Mutational analysis of a nanobody at the surface of a bacterial BON domain-containing protein

The target is a BON domain-containing protein from bacteria, and the sequence shown may be one domain of it: MLREDFFIQSNVRRILVRSHIDYSELTFGTVRGVVYLQGRLKILGAYSHGASIEDEELGARTLRSLELKIRGIPGVVDIKFQLVNWKKEKGQWTPTEKKE
The binder is a nanobody (VHH) of 125 residues, numbered sequentially along the chain, and the first template is: QVQLVETGGGLVQAGGSLRLSCAASGRTFSINGMAWFRQAPGTEREFVALIYGDGNTEYADSVKGRFVISRDNDKNMAYLQMNSLKSEDTAIYYCGALEFQTLNPRLVLKLVAYWGQGTQVTVSS

Here is the predicted structure of the unmutated complex.
Amino acid sequence: MLREDFFIQSNVRRILVRSHIDYSELTFGTVRGVVYLQGRLKILGAYSHGASIEDEELGARTLRSLELKIRGIPGVVDIKFQLVNWKKEKGQWTPTEKKE
Amino acid sequence: QVQLVETGGGLVQAGGSLRLSCAASGRTFSINGMAWFRQAPGTEREFVALIYGDGNTEYADSVKGRFVISRDNDKNMAYLQMNSLKSEDTAIYYCGALEFQTLNPRLVLKLVAYWGQGTQVTVSS
Repeated sequence: MLREDFFIQSNVRRILVRSHIDYSELTFGTVRGVVYLQGRLKILGAYSHGASIEDEELGARTLRSLELKIRGIPGVVDIKFQLVNWKKEKGQWTPTEKKE
Repeated sequence: QVQLVETGGGLVQAGGSLRLSCAASGRTFSINGMAWFRQAPGTEREFVALIYGDGNTEYADSVKGRFVISRDNDKNMAYLQMNSLKSEDTAIYYCGALEFQTLNPRLVLKLVAYWGQGTQVTVSS
């Protein structure tokens, strides 16, 4: 593991902890400057009330904010989102699963 | 592939100390976290301690204040200093390696990609 990757990981952890998300099913790693986010990314409060357009819009905004913050970490080359509950198509984030 | 070898187990009296070591070899560049688990007969494997490459640590409540995890990234070693040992600490201690991180301690077991064979720790009264 490159020393820079450990530094990136520490900053990703800080960003995630400060985000208003439920990271209970989220994992992350950094390999040679590429940041991986895997699993489920849930928005705190949004999914406890059921599906709505506002919940989808809040989630998309949160994901865009996370992407920008992580790309701003010195040494980050790229971000690979490998989420099971979100996809990015034509620059837009949309849920991949029906609200439970 | 990564291989993990635990050493330092043994028999010790209650109140005593032991230091466990875990040596990683092979493709160690993929290791982000190193963890200790333990398993007593008839029980499930229990999380003990975890350390990531940046030094961030987590401990089970049952060992906080008594056990200290550390690592040497250059040597690909992890250590578990076990102090004030109790009979309930008796178990086989396993070293595990994680390729990714989690902020949820319940996921740590599922994230272990490689396991050692374990080392027996026995605490006598």

The nanobody sits where a target helix lies beside a strand. CDR1 and CDR2 face the start of the chain and the helix: F29 forms a backbone-backbone hydrogen bond with target M1, N32 packs against M1, D54 against S10 and N56 against R13, while framework residue N73 touches F6. CDR3 covers the strands. Its F100 lies on target F28, G29, Y36 and Q38, Q101 bonds to R13 and F28, L103 reaches R13, V17, Y23 and F28, and N104 bonds to the backbone of S24. The site is therefore largely nonpolar, with a positive charge at R13.

Structures and outcomes alike are computed: a structure prediction model, not a laboratory assay, decides how each variant compares with the template, the best design so far.

1. Once G53P is made in CDR2, the binder is predicted to grip the target more loosely than the template does, so the template stays. Glycine 53 only grazes target F6, whereas proline packs against M1 and F6, and neighbouring D54 also reaches F6. The added contacts do not explain the loss; bulk where glycine has no side chain may be the cause.

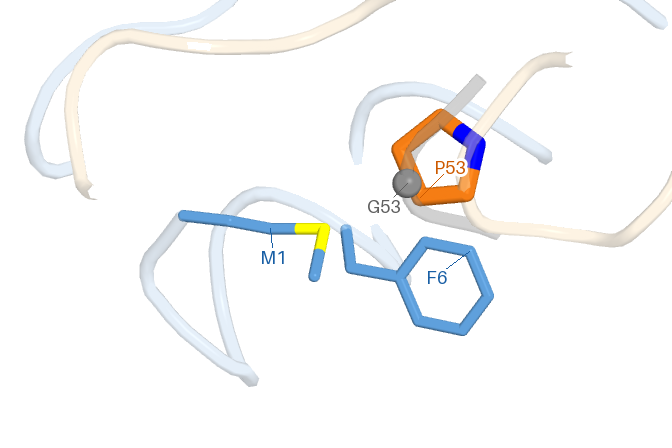
Close-up of G53P with target residues M1 and F6; the old side chain is gray, the new one orange and the target blue. Each close-up shows one of several predicted models, with close polar atoms joined by dashes; the discussion ignores those that don't recur across predictions.

2. For the binder in complex with the target, T28A in CDR1 is predicted to be an affinity-neutral change, and the template is kept. T28 lies at the edge of the site, in slight contact with target M1, and alanine has no steady contact at all. So little is lost that a neutral result is unsurprising.

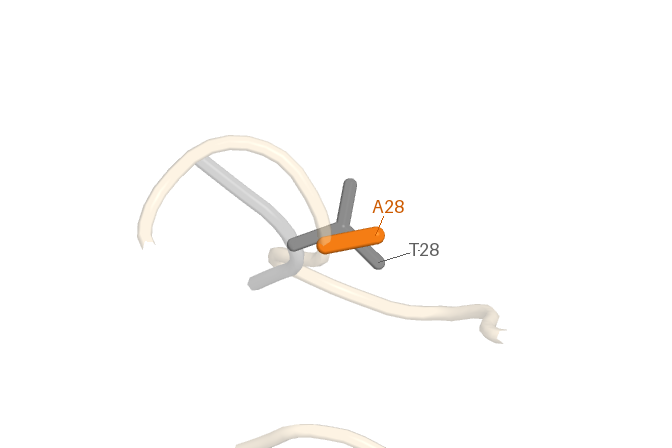
Close-up of T28A, with no target residue near enough to be drawn.

3. Once the Y52L+F100W variant is adopted, the binder is modelled to bind the target more loosely, and the template stands. In CDR2, leucine 52 stays as lightly placed near target R13 as tyrosine was. In CDR3, tryptophan 100 covers the same F28, G29, Y36 and Q38 as phenylalanine. D54 even gains a hydrogen bond to S10, and T102 one to the backbone of L26. The contacts do not account for the result, and the two mutations cannot be separated.

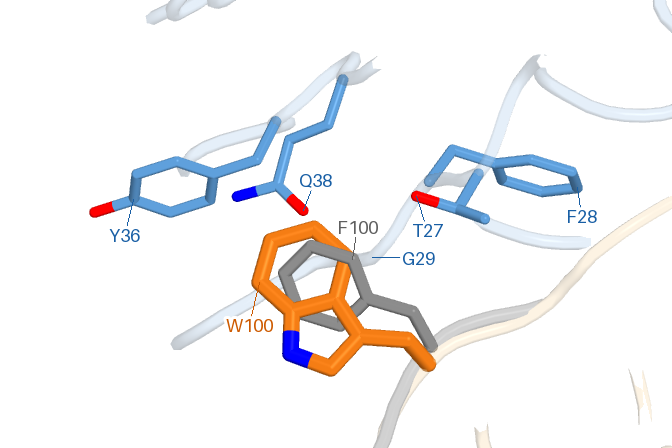
Close-up of F100W with target residues T27, F28, G29, Y36 and Q38.

4. For binding to the target, D54G+L111R is predicted to be detrimental, and the template is unchanged. D54 packs against target S10, while glycine only brushes F6 and S10, perhaps because it has no side chain to fill the space. In CDR3, arginine 111 still packs on T27, as leucine did. The loss belongs to the pair, since neither mutation is tested alone here.

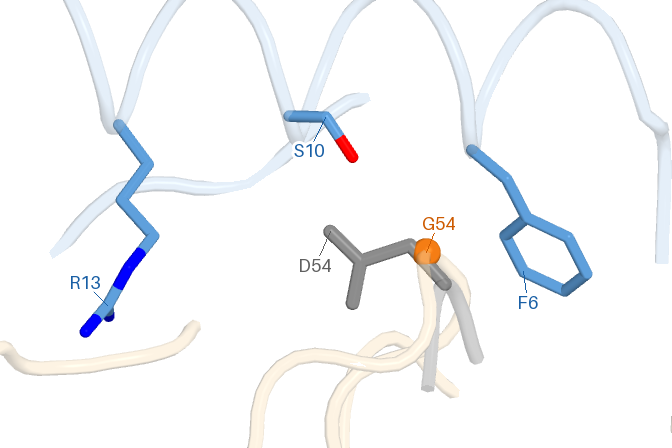
Close-up of D54G with target residues F6, S10 and R13.

5. Binding to the target under F100S is predicted to be impaired, and the template remains. The phenylalanine lies across target F28, G29, Y36 and Q38; serine keeps only slight contact with T27, F28 and Q38, and L107 nearby loses its packing on E25. A small, polar side chain probably cannot cover this largely nonpolar patch.

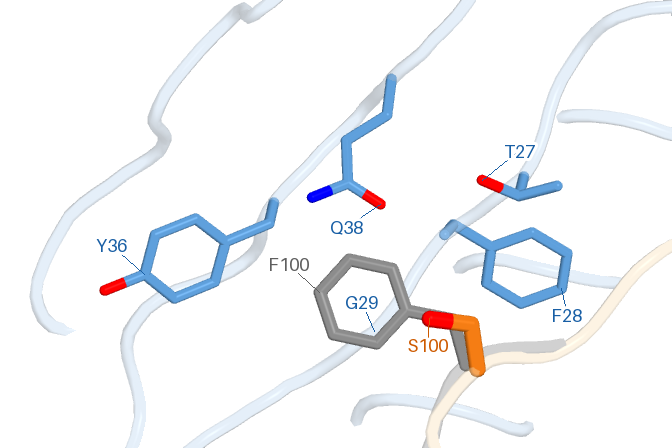
Close-up of F100S with target residues T27, F28, G29, Y36 and Q38.

6. Once Q101V is made in CDR3, the binder is predicted to grip the target more tightly than the template does, and the mutation is carried forward. Valine gives up glutamine's hydrogen bond to target R13 but keeps the backbone-backbone bond and the packing with F28. In CDR1, F29 now packs on V31, and N32 packs on G29 and bonds to the backbone of T30. F100 loses G29 and L107 loses E25. A nonpolar side chain probably suits F28 better than a polar one.

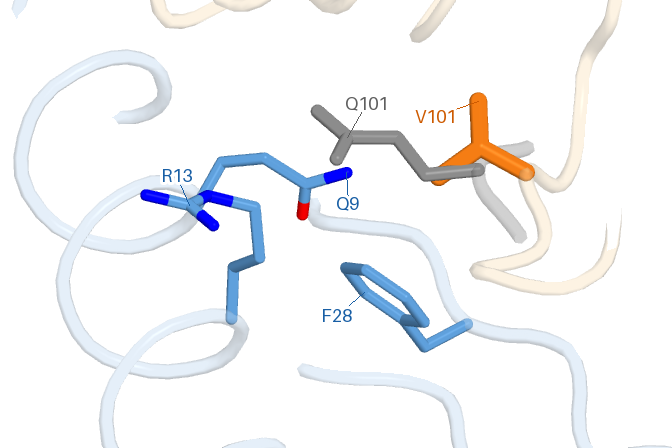
Close-up of Q101V with target residues Q9, R13 and F28.

7. For the binder in complex with the target, G53W is predicted to be a strongly affinity-reducing change, and the template holding V101 stays. Tryptophan packs on target M1 and F6, which glycine only grazes, and F100 regains G29. The salt bridge that D54 makes with R13 in this template is lost. The likeliest cause is sheer size, as the large ring system crowds a position that has no side chain.

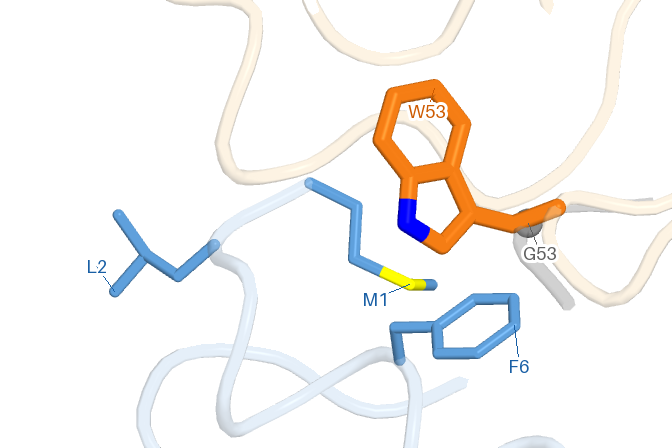
Close-up of G53W with target residues M1, L2 and F6.

8. Once the T28S variant is adopted, the binder is modelled to bind the target more loosely, so the template is retained. T28 now shares a backbone-backbone hydrogen bond with target M1; serine loses it and only brushes R32. F29 also loses its packing on V31 and R32, and N32 its packing on G29, while F100 gains G29. The neighbours' losses may matter most, but the contacts do not show why serine should cause them.

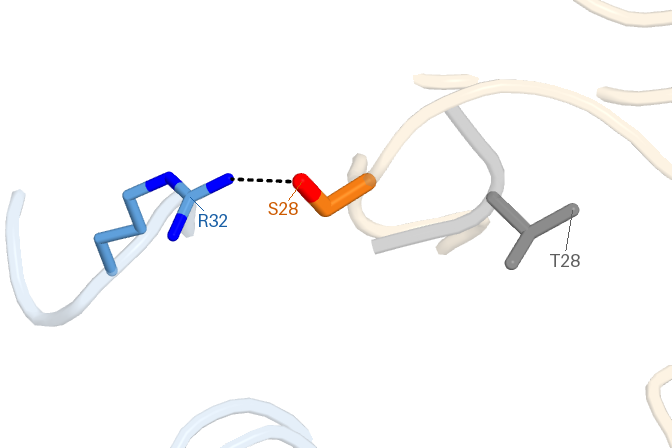
Close-up of T28S with target residue R32, the old binder laid onto the new pose.

9. For binding to the target, N104R+L107I is predicted to be detrimental, and the template stands. In CDR3, the side chain of N104 bonds to the backbone of target S24 and packs on that residue; arginine keeps only the packing. L107 lies lightly against S24 and E25, and isoleucine has no steady contact. D54 gains a backbone hydrogen bond to Q9. The lost bond at S24 is a plausible cause, though the mutations are not separated.

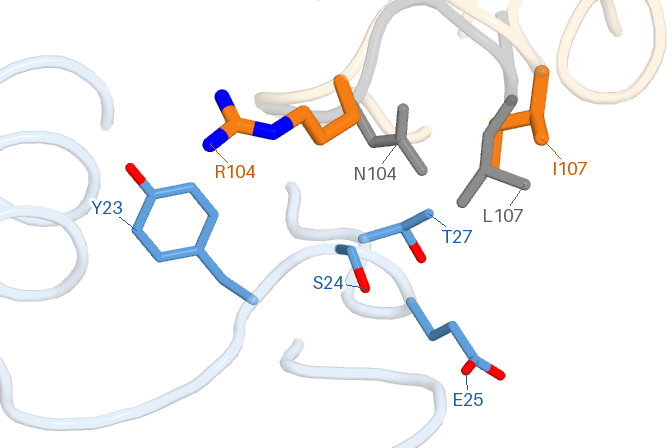
Close-up of N104R+L107I with target residues Y23, S24, E25 and T27.

10. Binding to the target under S30Y is predicted to be impaired, and the template is kept. Serine 30 in CDR1 only grazes target V31, whereas tyrosine packs on it, and F100 gains G29. No contact is lost, so the interface offers no explanation; the larger side chain may simply fit poorly.

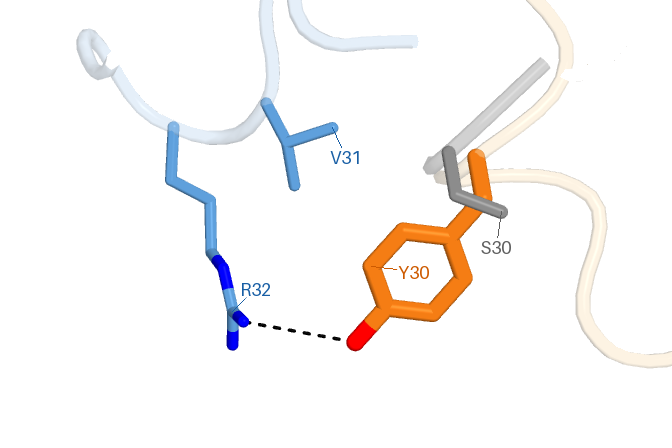
Close-up of S30Y with target residues V31 and R32.

11. Once I31W+D54N is made, the binder is predicted to grip the target far more loosely than the template does, and the template stays. Tryptophan 31 in CDR1 grazes target F6, where isoleucine grazed M1. Asparagine 54 is uncharged, so the salt bridge with R13 goes, although it packs on S10 and gains a hydrogen bond there. F29 loses V31, while F100 gains G29 and T102 bonds to the backbone of L26. Tryptophan's bulk is one possible cause, but the pair cannot be divided.

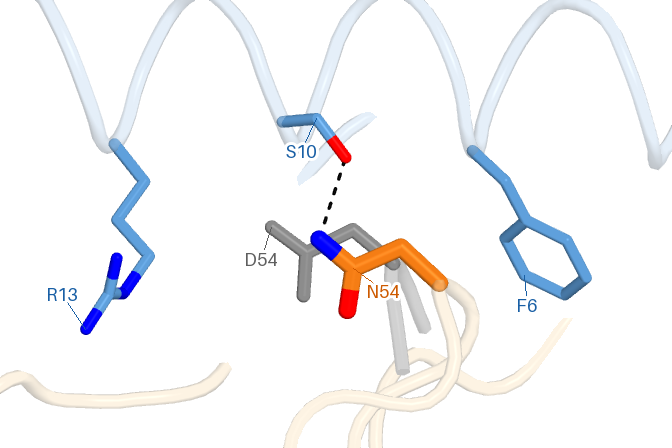
Close-up of D54N with target residues F6, S10 and R13.

12. For the binder in complex with the target, N32S is predicted to be an affinity-reducing change, and the template remains. The asparagine packs on target M1 and G29 and its side chain bonds to the backbone of T30. Serine only brushes M1, Q9, G29 and T30, probably because it is too short to make the same contacts.

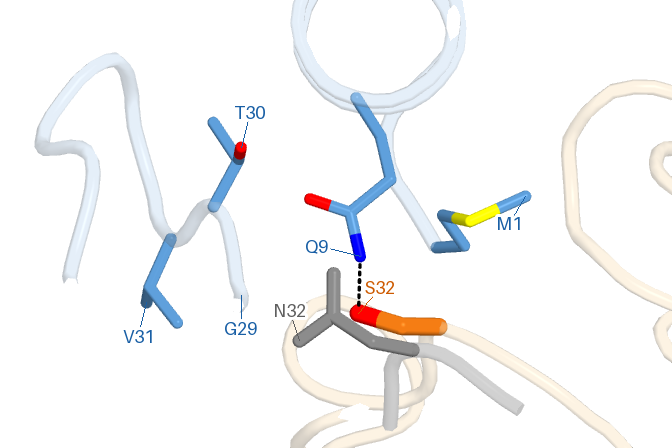
Close-up of N32S with target residues M1, Q9, G29, T30 and V31.

13. Once the G53N variant is adopted, the binder is modelled to bind the target more loosely, and the template is unchanged. Asparagine packs on target F6, and F100 gains G29, but N32 loses both its packing on G29 and its bond to the backbone of T30. Even a mid-sized side chain at position 53 seems to be too much.

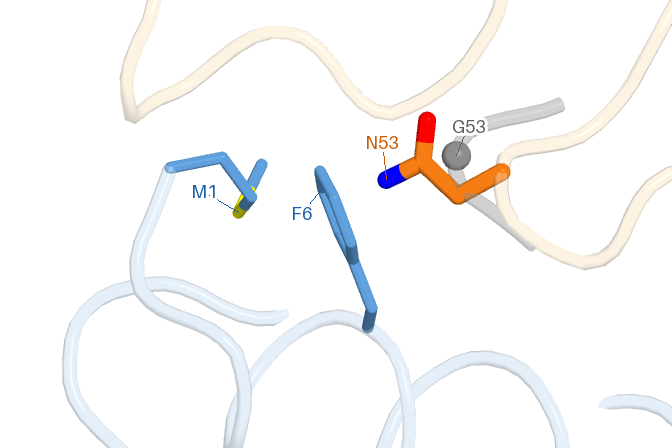
Close-up of G53N with target residues M1 and F6.

14. For binding to the target, Y52F+F100M is predicted to be beneficial, and both mutations are carried forward. Phenylalanine 52 grazes target Q9, where tyrosine has no steady contact. Methionine 100 keeps F28, Y36 and Q38 and adds T27 and G29, and D54 gains a backbone hydrogen bond to Q9. Methionine's long, nonpolar side chain suits this patch, but the gain belongs to the pair.

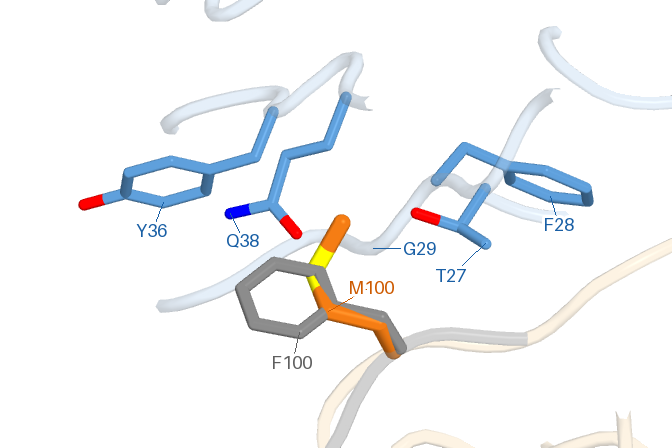
Close-up of F100M with target residues T27, F28, G29, Y36 and Q38.

15. Binding to the target under N32S, now tried on the new template, is predicted to be impaired, so that template stays. Here the asparagine bonds to target Q9 through both backbone and side chain, packs on G29 and bonds to the backbone of T30. Serine keeps only the backbone bond to Q9, and G53 and D54 lose theirs to the same residue. Serine's shorter side chain is again the likely reason.

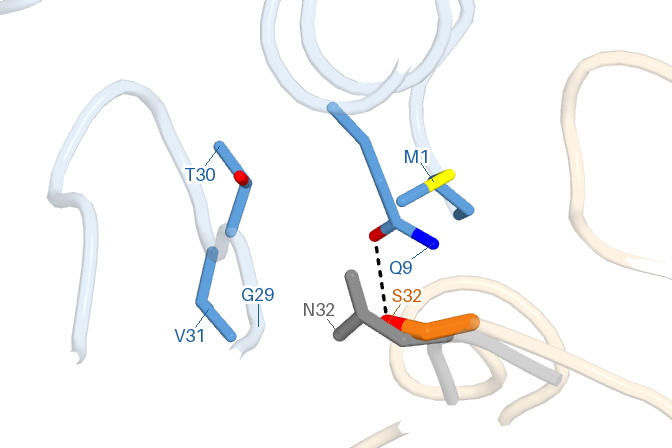
Close-up of N32S on the later template, with target residues M1, Q9, G29, T30 and V31.

16. Once D54A is made, the binder is predicted to grip the target more tightly than the template does, and the mutation is carried forward. Alanine gives up the salt bridge with target R13 but keeps its packing on S10 and its backbone hydrogen bond to Q9, and it adds packing on F6. F52 now packs on Q9. A small, nonpolar side chain probably sits better beside F6 than a charged one.

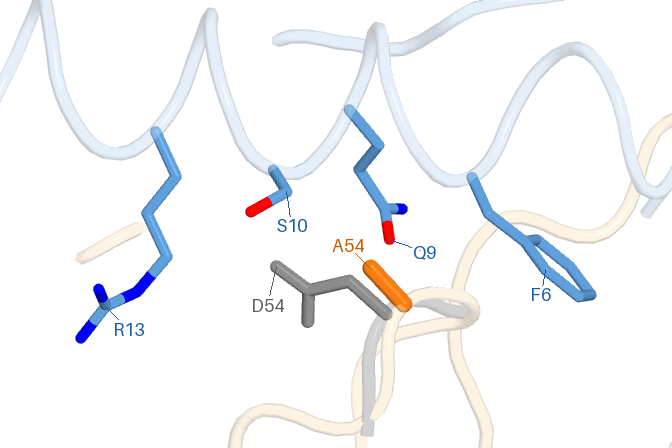
Close-up of D54A with target residues F6, Q9, S10 and R13.

17. For the binder in complex with the target, F52Y+L107A is predicted to be an affinity-reducing change, and the template is kept. Phenylalanine 52 packs on target Q9, R13 and F28; tyrosine holds the first two but loses F28. L107 packs on E25, and alanine, probably too small, does not. The two losses occur together, so neither can be blamed alone.

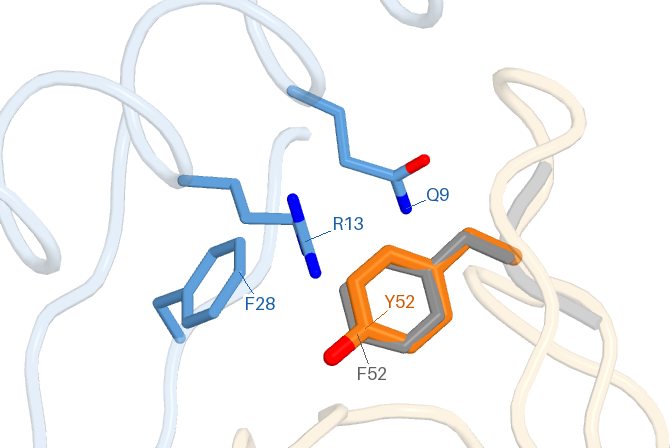
Close-up of F52Y with target residues Q9, R13 and F28.

18. Once the T28L variant is adopted, the binder is modelled to bind the target as before, and the template stands. Leucine loses the backbone-backbone hydrogen bond with target M1 and merely brushes L2. That bond seems to contribute little to the predicted result.

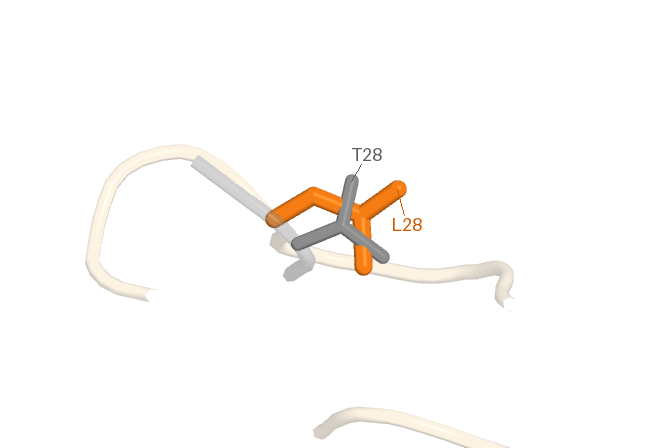
Close-up of T28L, with no target residue near enough to be drawn.

19. For binding to the target, I31M is predicted to be neutral, and the template is not replaced. Methionine grazes target F6 instead of M1. S30 gains packing on V31 while M100 loses T27, changes that may offset each other.

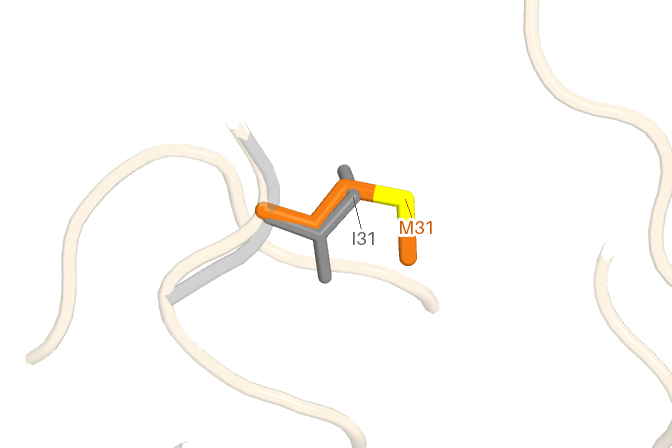
Close-up of I31M, with no target residue near enough to be drawn.

The best design overall carries Y52F, D54A, F100M and Q101V, and is predicted to bind far better than the starting nanobody: QVQLVETGGGLVQAGGSLRLSCAASGRTFSINGMAWFRQAPGTEREFVALIFGAGNTEYADSVKGRFVISRDNDKNMAYLQMNSLKSEDTAIYYCGALEMVTLNPRLVLKLVAYWGQGTQVTVSS

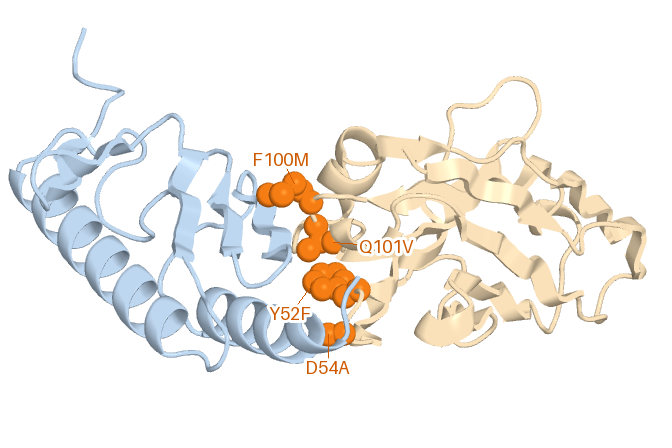
The whole final complex, with the target pale blue, the binder pale orange and the side chains that differ from the start shown as orange spheres.

What this target wants, as far as the predictions favor it, is a nonpolar CDR3 core. Position 100 needs a sizeable nonpolar side chain over target F28, G29, Y36 and Q38: serine fails there, and methionine serves well, though its gain arrives together with Y52F. Valine at 101 is favored over glutamine, even at the cost of a bond to R13. In CDR1, N32 should stay, since serine is worse on two templates. In CDR2, position 53 should remain glycine, as proline, asparagine and tryptophan all lose, and alanine at 54 is favored over aspartate, so a salt bridge with R13 is not essential. Phenylalanine at 52, asparagine at 104 and leucine at 107 look worth keeping, but the evidence comes only from paired mutations. The edge of CDR1 is less demanding: 28 accepts alanine or leucine though not serine, and 31 accepts methionine. Bulk at 30 and 53 is best avoided, as is a small polar residue at 100. L103, which packs on R13, V17 and Y23, and D74, which forms a salt bridge with R3, also belong to the final interface, but neither is varied, so their importance remains open.